# Mutating a minibinder against a polymerase beta nucleotidyltransferase domain protein

The target is a polymerase beta nucleotidyltransferase domain-containing protein from Actinomycetes, or possibly one domain of it.

Target sequence: MYRPLSELMSVSFGPVPVLTDALAGLEGVERAYIYGSWAARYNGEPGLPPADVDVLVVGAPDADAIFDLAEEASRRLRREVNVHRVSAAAWEARTDDPFLTSVRGRPLVRLNLDLEAQ

Starting binder: MSALKLFLINKFRTFYDNYVDLRRSSSPLRRYHERYERDYARLKARLTAMEESASPEDRRLIELALDFLDRAYSAVRSGEDSAEDLRAFLREVA

Here is the predicted structure of the unmutated complex.
């Protein structure tokens, strides 16, 4: 299959449009962010090019659907997509979880799912 | 927090989440096992590469992380729950 324009747009726009489109069609997703080194580079922090794309999904989506989404996004973006799911209650409670504390204390790129939800 | 510690917290939480998904599936599929095996191999390779240029202090922390990674992997294969071990390791890193 030959997709030169699709390939160029995927490289040109990167993870934000790909993940926004994929997550907007998924039931149970309330909010989503890119975090980790990709988000840090996107926000201007220097460092090595990110090896993967870390995604935080807030809500209660089906685990198999999230797995399939991550695998498809990885193929389109040509790098590993890691998705961490957290309940809205856990995210809102701001518990003393070292992982969630780290995510909140570092650059985030919020995915605008409202424009894609139909 | 150091770059190494941020890396460890983020990547080990992702590795643990993939383990929880593998265990929670009512019909574990080959693709869950393949993703878990891929994640283990990638993380081990990245830690090993980081160790080659690490300071003595960072090398010690990387060695602890590699020991935990191998124990967590072994626990998954034996059907044991590694959640408490993960929490203990993340406290050590923080």
């Amino acid at each position: 299959m030959y997709r030169p324009l699709s390939e160029l747009m995927s490289v040109s726009f990167g993870p934000v449009p790909v993940l926004t489109d994929a997550l907007a069609g998924l039931e149970g997703v309330e909010r989503a962010y890119i975090y980790g080194s990709w988000a840090a580079r996107y926000n201007g922090e220097p460092g090595l090019p990110p090896a993967d794309v870390d995604v935080l999904v807030v809500g209660a989506p089906d685990a198999d659907a999230i797995f399939d989404l991550a695998e498809e996004a990885s193929r389109r973006l040509r790098r590993e997509v890691n998705v961490h799911r957290v309940s809205a209650a856990a995210w809102e409670a701001r518990t003393d979880d070292p992982f969630l504390t780290s995510v909140r204390g570092r650059p985030l790129v919020r995915l605008n799912l409202d424009l894609e939800a139909q | 927090m150091s770059a190494l510690k941020l890396f460890l917290i983020n990547k080990f939480r992702t590795f643990y989440d993939n383990y929880v998904d593998l265990r929670r599936s009512s019909s574990p599929l080959r693709r869950y096992h393949e993703r878990y095996e891929r994640d283990y191999a990638r993380l081990k390779a990245r830690l090993t590469a980081m160790e080659e240029s690490a300071s003595p202090e960072d090398r010690r922390l990387i060695e602890l992380a590699l020991d935990f990674l191998d124990r967590a992997y072994s626990a998954v294969r034996s059907g044991e729950d590694s959640a408490e071990d993960l929490r203990a390791f993340l406290r050590e890193v923080a």

All structures and binding changes here are computed predictions, not lab measurements.

## The binder's basic residues and the target's acidic patches

The first trial pairs K11N with R24Y, both on the binder's first helix. In the starting design, which is our initial baseline, K11 forms salt bridges with target D52 and D54, while R24 sits near the like charge of target R85. The model suggests that the pair leaves affinity far lower than before, and it cannot place the variant reliably. A neutral asparagine cannot replace lysine's charge pairing, which is a plausible cause, though the two mutations are not separated here. Neither is kept.

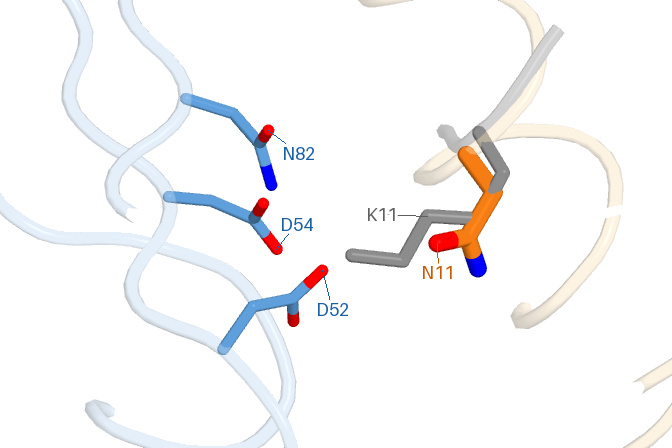
K11N laid onto the baseline pose near target D52, D54 and N82, with the old side chain gray, the new one orange and target residues blue. These views use one predicted model apiece and draw its polar contacts as dashes; some don't hold up in repeat predictions, and the text doesn't count them.

On the second helix, R35A shortens an arginine that lies against target F67, pairs with E71, and hydrogen bonds to N82 and the backbone of V81. Scoring R35A suggests much poorer binding, so the arginine stays. Alanine retains only the F67 contact, and the salt bridges from binder D21 to target R85 and from binder R38 to target E80 also disappear. The polar tip of R35 probably anchors this region in a way a methyl group cannot.

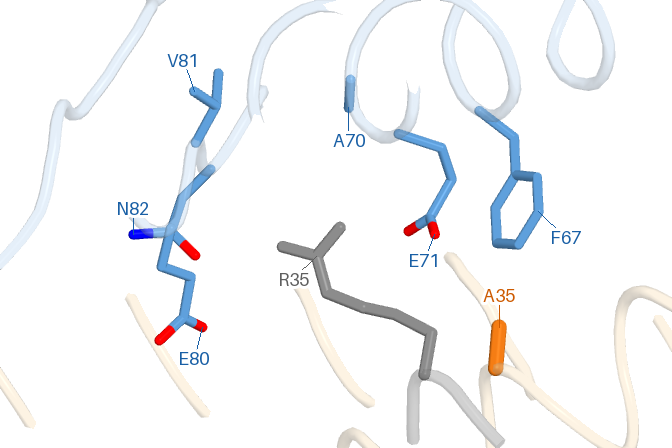
R35A among target F67, E71, V81 and N82.

The next trial combines K11F and R35H, replacing both the lysine at target D52 and D54 and the arginine at target F67, E71, V81 and N82. With these mutations, the predicted association seems to deteriorate sharply, and both are dropped. There is no dependable complex to inspect. Phenylalanine is uncharged and histidine is short and mostly neutral, so both acidic patches likely lose a partner.

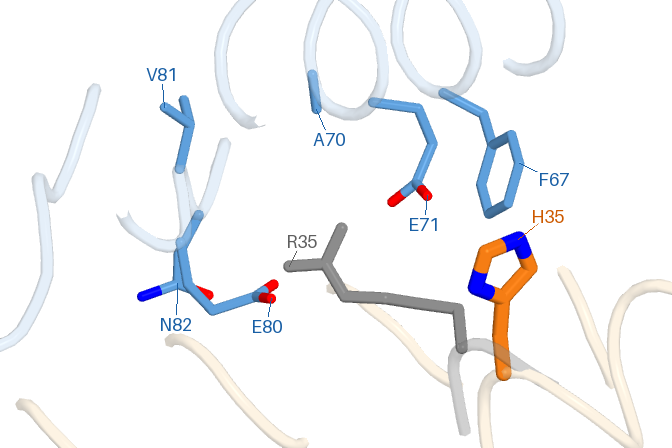
R35H superimposed on the baseline pose, near target F67, E71, V81 and N82.

R35F and R38F put aromatic rings on successive turns of the second helix. Both arginines pair with target E71, and R38 also pairs with and rests against target E80. In this variant, the binder's modelled hold is far weaker, so the baseline stands. The binding geometry is uncertain. Rings might look attractive beside target F67, but they offer the glutamates neither charge nor hydrogen bond donors, which may explain the loss.

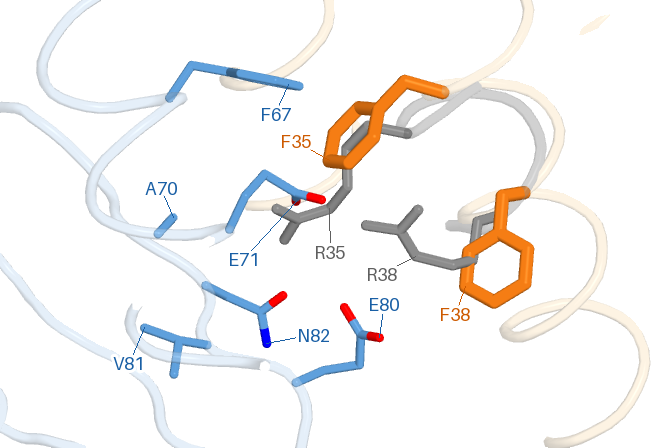
R35F and R38F laid onto the baseline pose, with target F67, E71, E80 and N82.

R31D reverses the charge of a second-helix residue that leans on target F67 and forms a salt bridge with D68. The computed affinity, set against the baseline, comes out far behind, and R31 is retained. No convincing placement emerges. Aspartate would presumably be repelled by target D68, and it lacks the long stem that arginine lays against the ring.

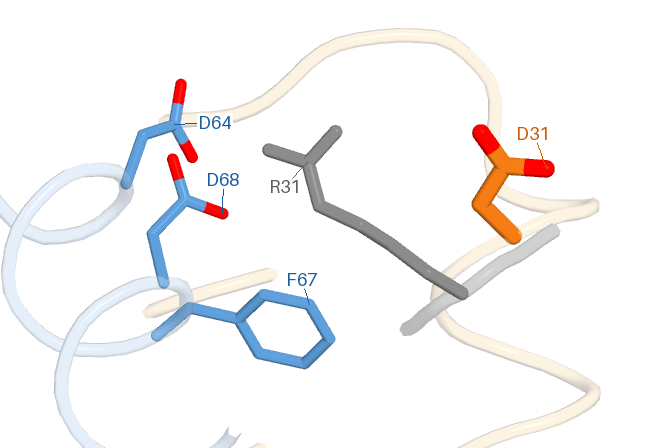
R31D with target D64, F67 and D68.

Back on the first helix, K11I comes with R13K. K11 pairs with target D52 and D54, while R13 touches target H84 and F99 and pairs with D97. The model suggests that affinity ends up far lower than before, with no trustworthy pose, and neither mutation is carried forward. R13K preserves a positive charge whereas K11I removes one, so K11I is the likelier cause, although this trial cannot show that.

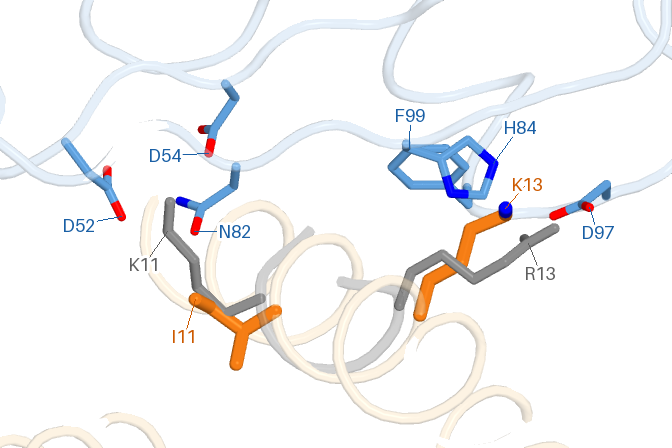
K11I and R13K overlaid on the baseline pose, with target D52, D54, H84, D97 and F99.

K11Q changes the lysine alone, offering target D52 and D54 a polar but neutral side chain. Scoring it suggests much poorer binding, so K11 stays. Again the model cannot settle on a complex. This is the cleanest evidence at the position: glutamine can donate hydrogen bonds, yet it fares like the variants carrying asparagine, phenylalanine or isoleucine. The common thread appears to be the missing positive charge.

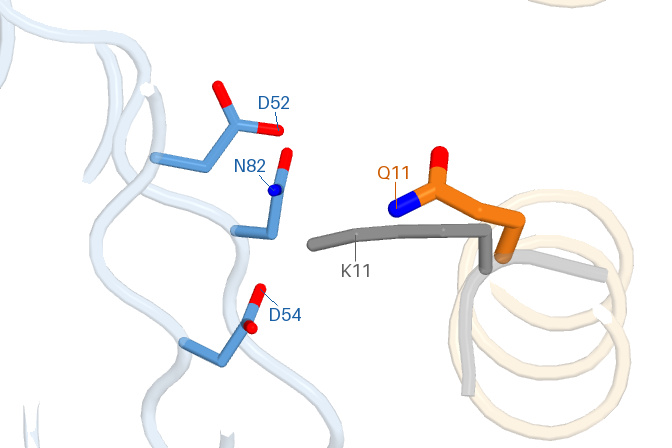
K11Q beside target D52, D54 and N82.

## Around target F99, F67 and the H84 strand

N10Q adds a methylene to a first-helix amide that rests against target Y35. With N10Q, the predicted association seems to improve, and the variant becomes the baseline. Q10 keeps Y35, reaches target F99 and hydrogen bonds to S102, while binder I9 picks up target P98. The extra length probably lets one side chain lie along the aromatic rings and still deliver its amide to the serine.

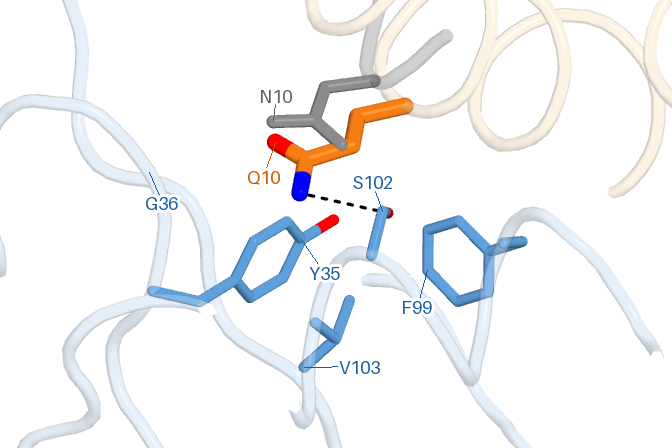
N10Q with target Y35, F99 and S102.

Farther along that helix, N18L replaces an asparagine that has no consistent target contact. In the N18L variant, the binder's computed hold is stronger, so it joins N10Q in the baseline. Leucine settles against target F67, a ring already contacted by binder R31, Y32 and R35. Covering more of this hydrophobic surface likely outweighs the salt bridge lost between binder R13 and target D97.

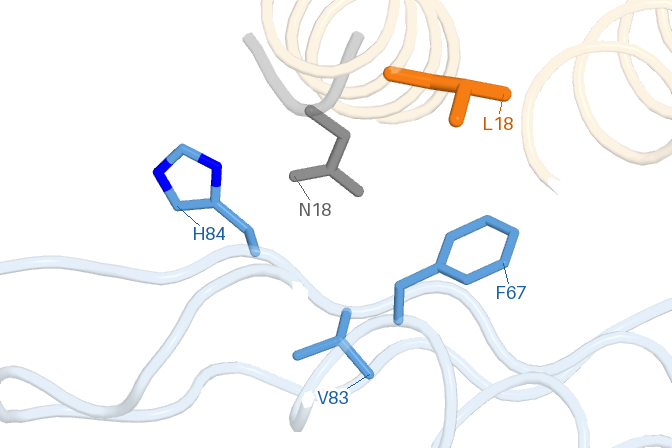
N18L near target F67, V83 and H84.

D17Q and P28R are tried together. D17, on the first helix, touches and hydrogen bonds to target H84, while P28, in the following loop, has no regular partner. Against the baseline, the predicted affinity comes out ahead, and both are carried forward.

Q17 lies against target H84 and R85 and hydrogen bonds to the R85 backbone. R28 forms salt bridges with target D64 and D68. Elsewhere, binder R13 regains target D97 and binder M1 and L6 meet target S102, while binder T14 leaves target N82. The backbone bond and the added charge pairing are both plausible gains, but neither mutation can take the credit alone.

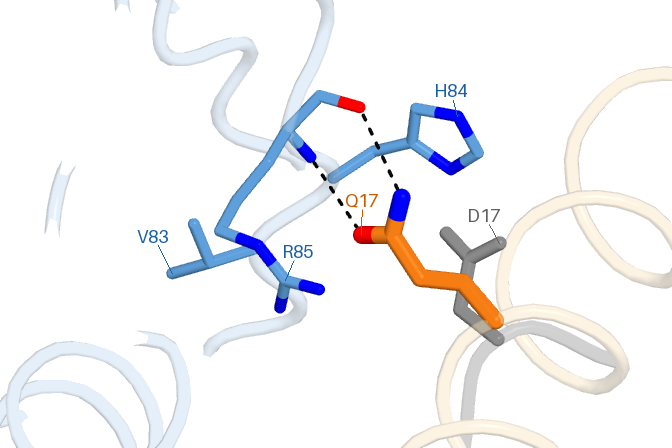
D17Q alongside target V83, H84 and R85.

## Along the binder's first helix

L6V shortens a leucine that contacts target S102 and R106. The model suggests that L6V leaves affinity about where it was, and the baseline keeps leucine. Valine still touches S102 but no longer reaches R106, and binder M1 slips off S102. These contacts at the edge of the interface apparently contribute little.

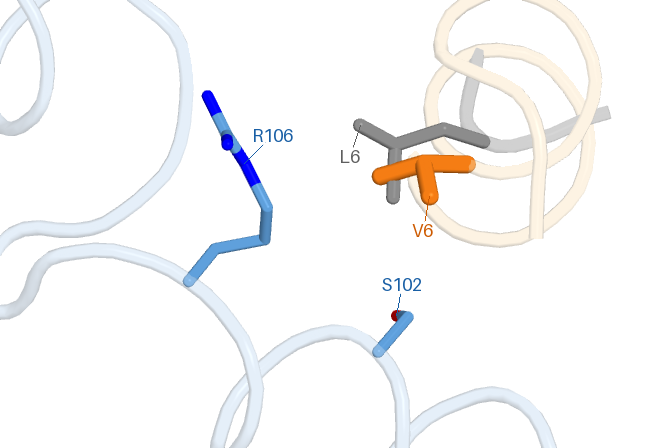
L6V with target S102 and R106.

L18Y and D21Y put tyrosines in place of the leucine on target F67 and the aspartate paired with target R85. Scoring the pair suggests far poorer binding, and it is discarded. Y18 leaves F67 and only grazes target N82, while Y21 meets target A63. Binder T14 also loses a hydrogen bond to target H84, and binder Q17 stops resting on R85. The larger rings may unseat this stretch of helix, though that cannot be separated from the loss of the salt bridge.

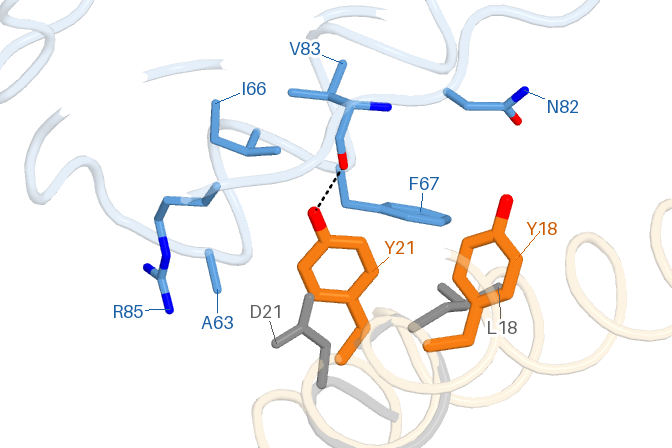
L18Y and D21Y among target A63, F67, N82 and R85.

R13Y replaces the arginine that lies on target H84 and F99 and pairs with D97. With R13Y, the modelled association seems to hold, and the baseline is unchanged. Tyrosine sits against target P98 and F99. Binder Q10 trades its F99 contact for a hydrogen bond to the backbone of target S102, which binder M1 and L6 no longer touch. Ring packing may compensate for the salt bridge, so charge looks less important here than at binder position 11.

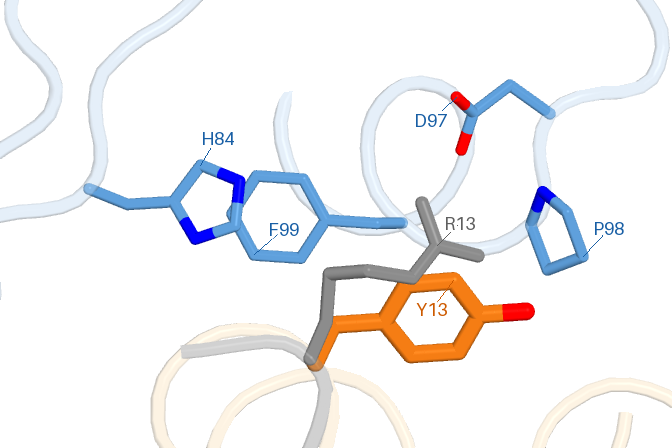
R13Y with target H84, D97, P98 and F99.

T14F removes the hydroxyl that bonds to target H84, and the accompanying A41E changes a second-helix residue with no stable target contact. In this variant, the binder's predicted hold is essentially unchanged, and neither mutation is adopted. F14 rests on target N82 and V83, while E41 finds no partner. Binder Q17 gains a hydrogen bond to the V83 backbone, and target E71 switches from binder R35 and R38 to R31. The gains and losses may simply cancel.

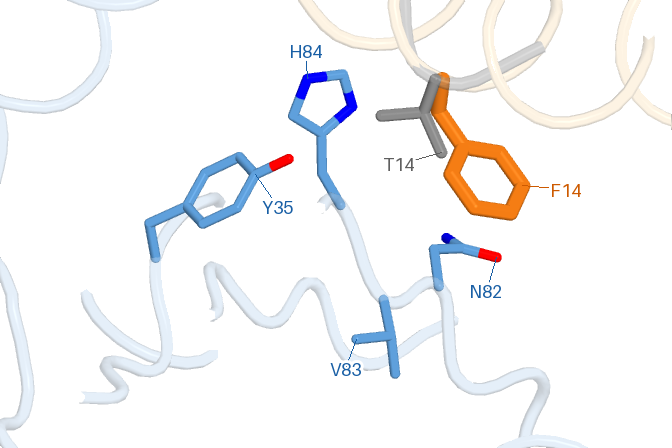
T14F near target Y35, N82, V83 and H84.

A3L enlarges a residue near the binder's N-terminus that does not engage the target. Its computed affinity comes out about even with the baseline, so alanine stays. Leucine makes no lasting contact either, and binder M1 loses target S102. Added hydrophobic bulk presumably helps only where there is a surface for it to cover.

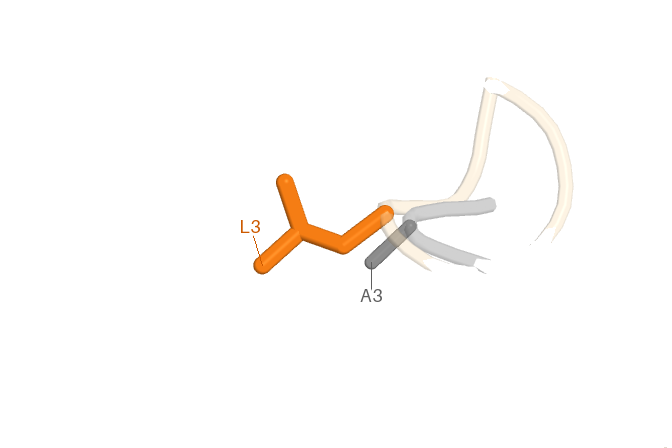
A3L, with no target residue close enough to draw.

## The interface center and the surfaces around it

H33A trims a second-helix histidine that has no persistent contact with the target. The model suggests that affinity remains roughly where it was, and the mutation is not taken up. Alanine also stays clear of the target, and only the contact between binder M1 and target S102 goes. The imidazole seems unnecessary for this interface.

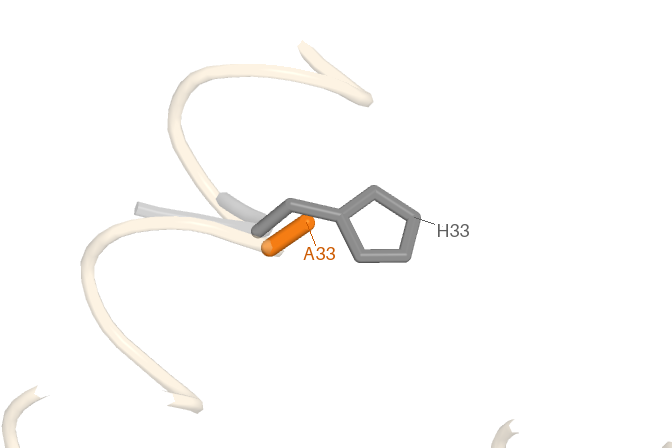
H33A, with no target residue within drawing range.

R35L puts a sizeable aliphatic side chain in place of the arginine, which in this baseline touches target F67, pairs with E71 and E80, and bonds to N82 and the V81 backbone. Scoring R35L suggests much poorer binding, so R35 remains. Like alanine, leucine keeps only F67. Binder R28 also stops resting on target D68, and binder M1 on target S102. Hydrophobic contact alone appears insufficient here, even with the adopted mutations in place.

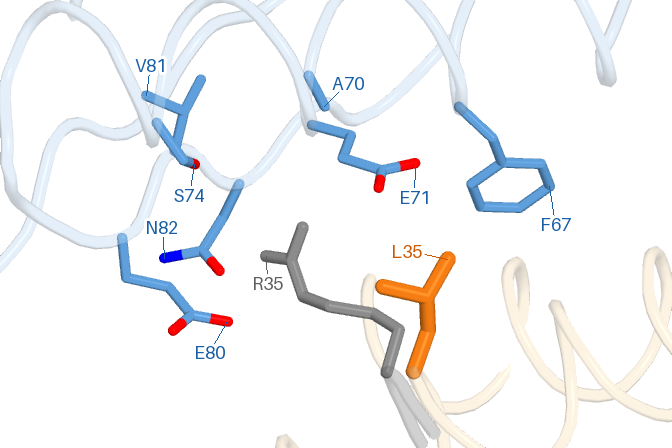
R35L among target F67, E71, E80, V81 and N82.

Q17H and D21V alter the first-helix partners of target R85. Q17 touches target H84 and R85 and bonds to the latter's backbone, while D21 pairs with its side chain. With these mutations, the predicted association seems to deteriorate greatly, and both are rejected. H17 keeps only H84, and V21 has no regular contact. Binder T14 loses its bond to H84, and binder M1 and L6 leave target S102. Releasing R85 is a likely cause, with each mutation's share unknown.

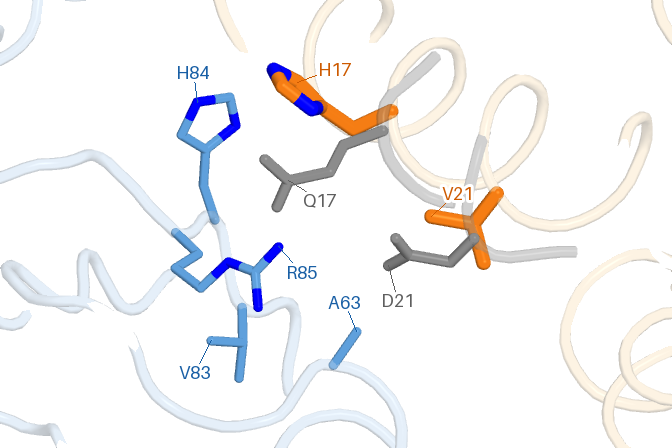
Q17H and D21V with target A63, V83, H84 and R85.

R77K exchanges one basic residue for another on the binder's third helix, where the arginine has no stable target partner. In the R77K variant, the binder's modelled hold is about the same, and the baseline is kept. Lysine does not engage the target either, so an even result makes sense for such a conservative change.

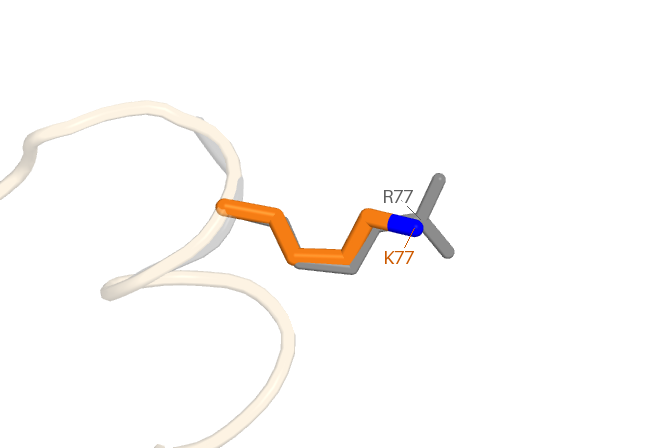
R77K, with no target residue near enough to show.

## What the predictions favor at this interface

The best design overall carries N10Q, D17Q, N18L and P28R. It is predicted to bind far better than the starting design, and its interface is modelled with confidence.

Final binder: MSALKLFLIQKFRTFYQLYVDLRRSSSRLRRYHERYERDYARLKARLTAMEESASPEDRRLIELALDFLDRAYSAVRSGEDSAEDLRAFLREVA

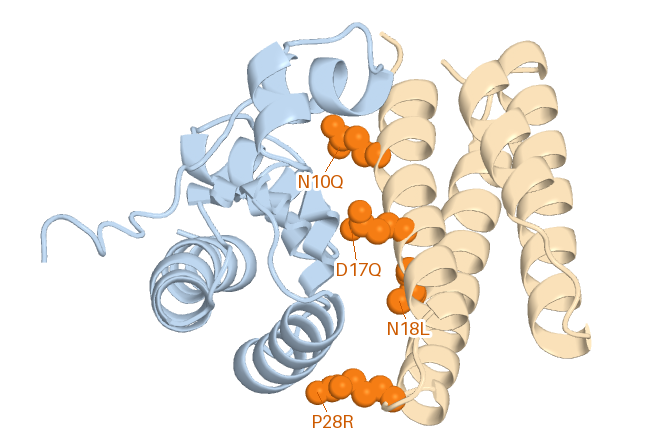
The whole final complex, with the target pale blue, the binder pale orange and the side chains of N10Q, D17Q, N18L and P28R as orange spheres.

The predictions favor a binder that meets this target's acidic patches with long, positively charged side chains. Single mutations support lysine at binder position 11 for target D52 and D54, arginine at 31 for target D68 and F67, and arginine at 35, which combines packing, charge pairing and hydrogen bonds to the target's strand. Arginines at 28 and 38 fit the same pattern, though those positions change only alongside others.

Around those anchors, the model prefers side chains of suitable reach: glutamine at binder position 10 for target Y35, F99 and S102, and leucine at 18 for target F67. Glutamine at 17 and aspartate at 21 appear to suit target R85, again on evidence from paired mutations. Binder positions 6, 13 and 14 tolerate the alternatives tried, and the mutations at the non-contacting positions 3, 33, 41 and 77 bring no predicted gain.

On these predictions, avoid neutralizing binder positions 11 or 35, putting an acid at 31, or placing tyrosines at both 18 and 21. Be wary, too, of giving up the backbone hydrogen bond and the salt bridge at target R85 together. Hydrophobic side chains look most useful where they reach a nonpolar target surface while leaving the charged anchors in place.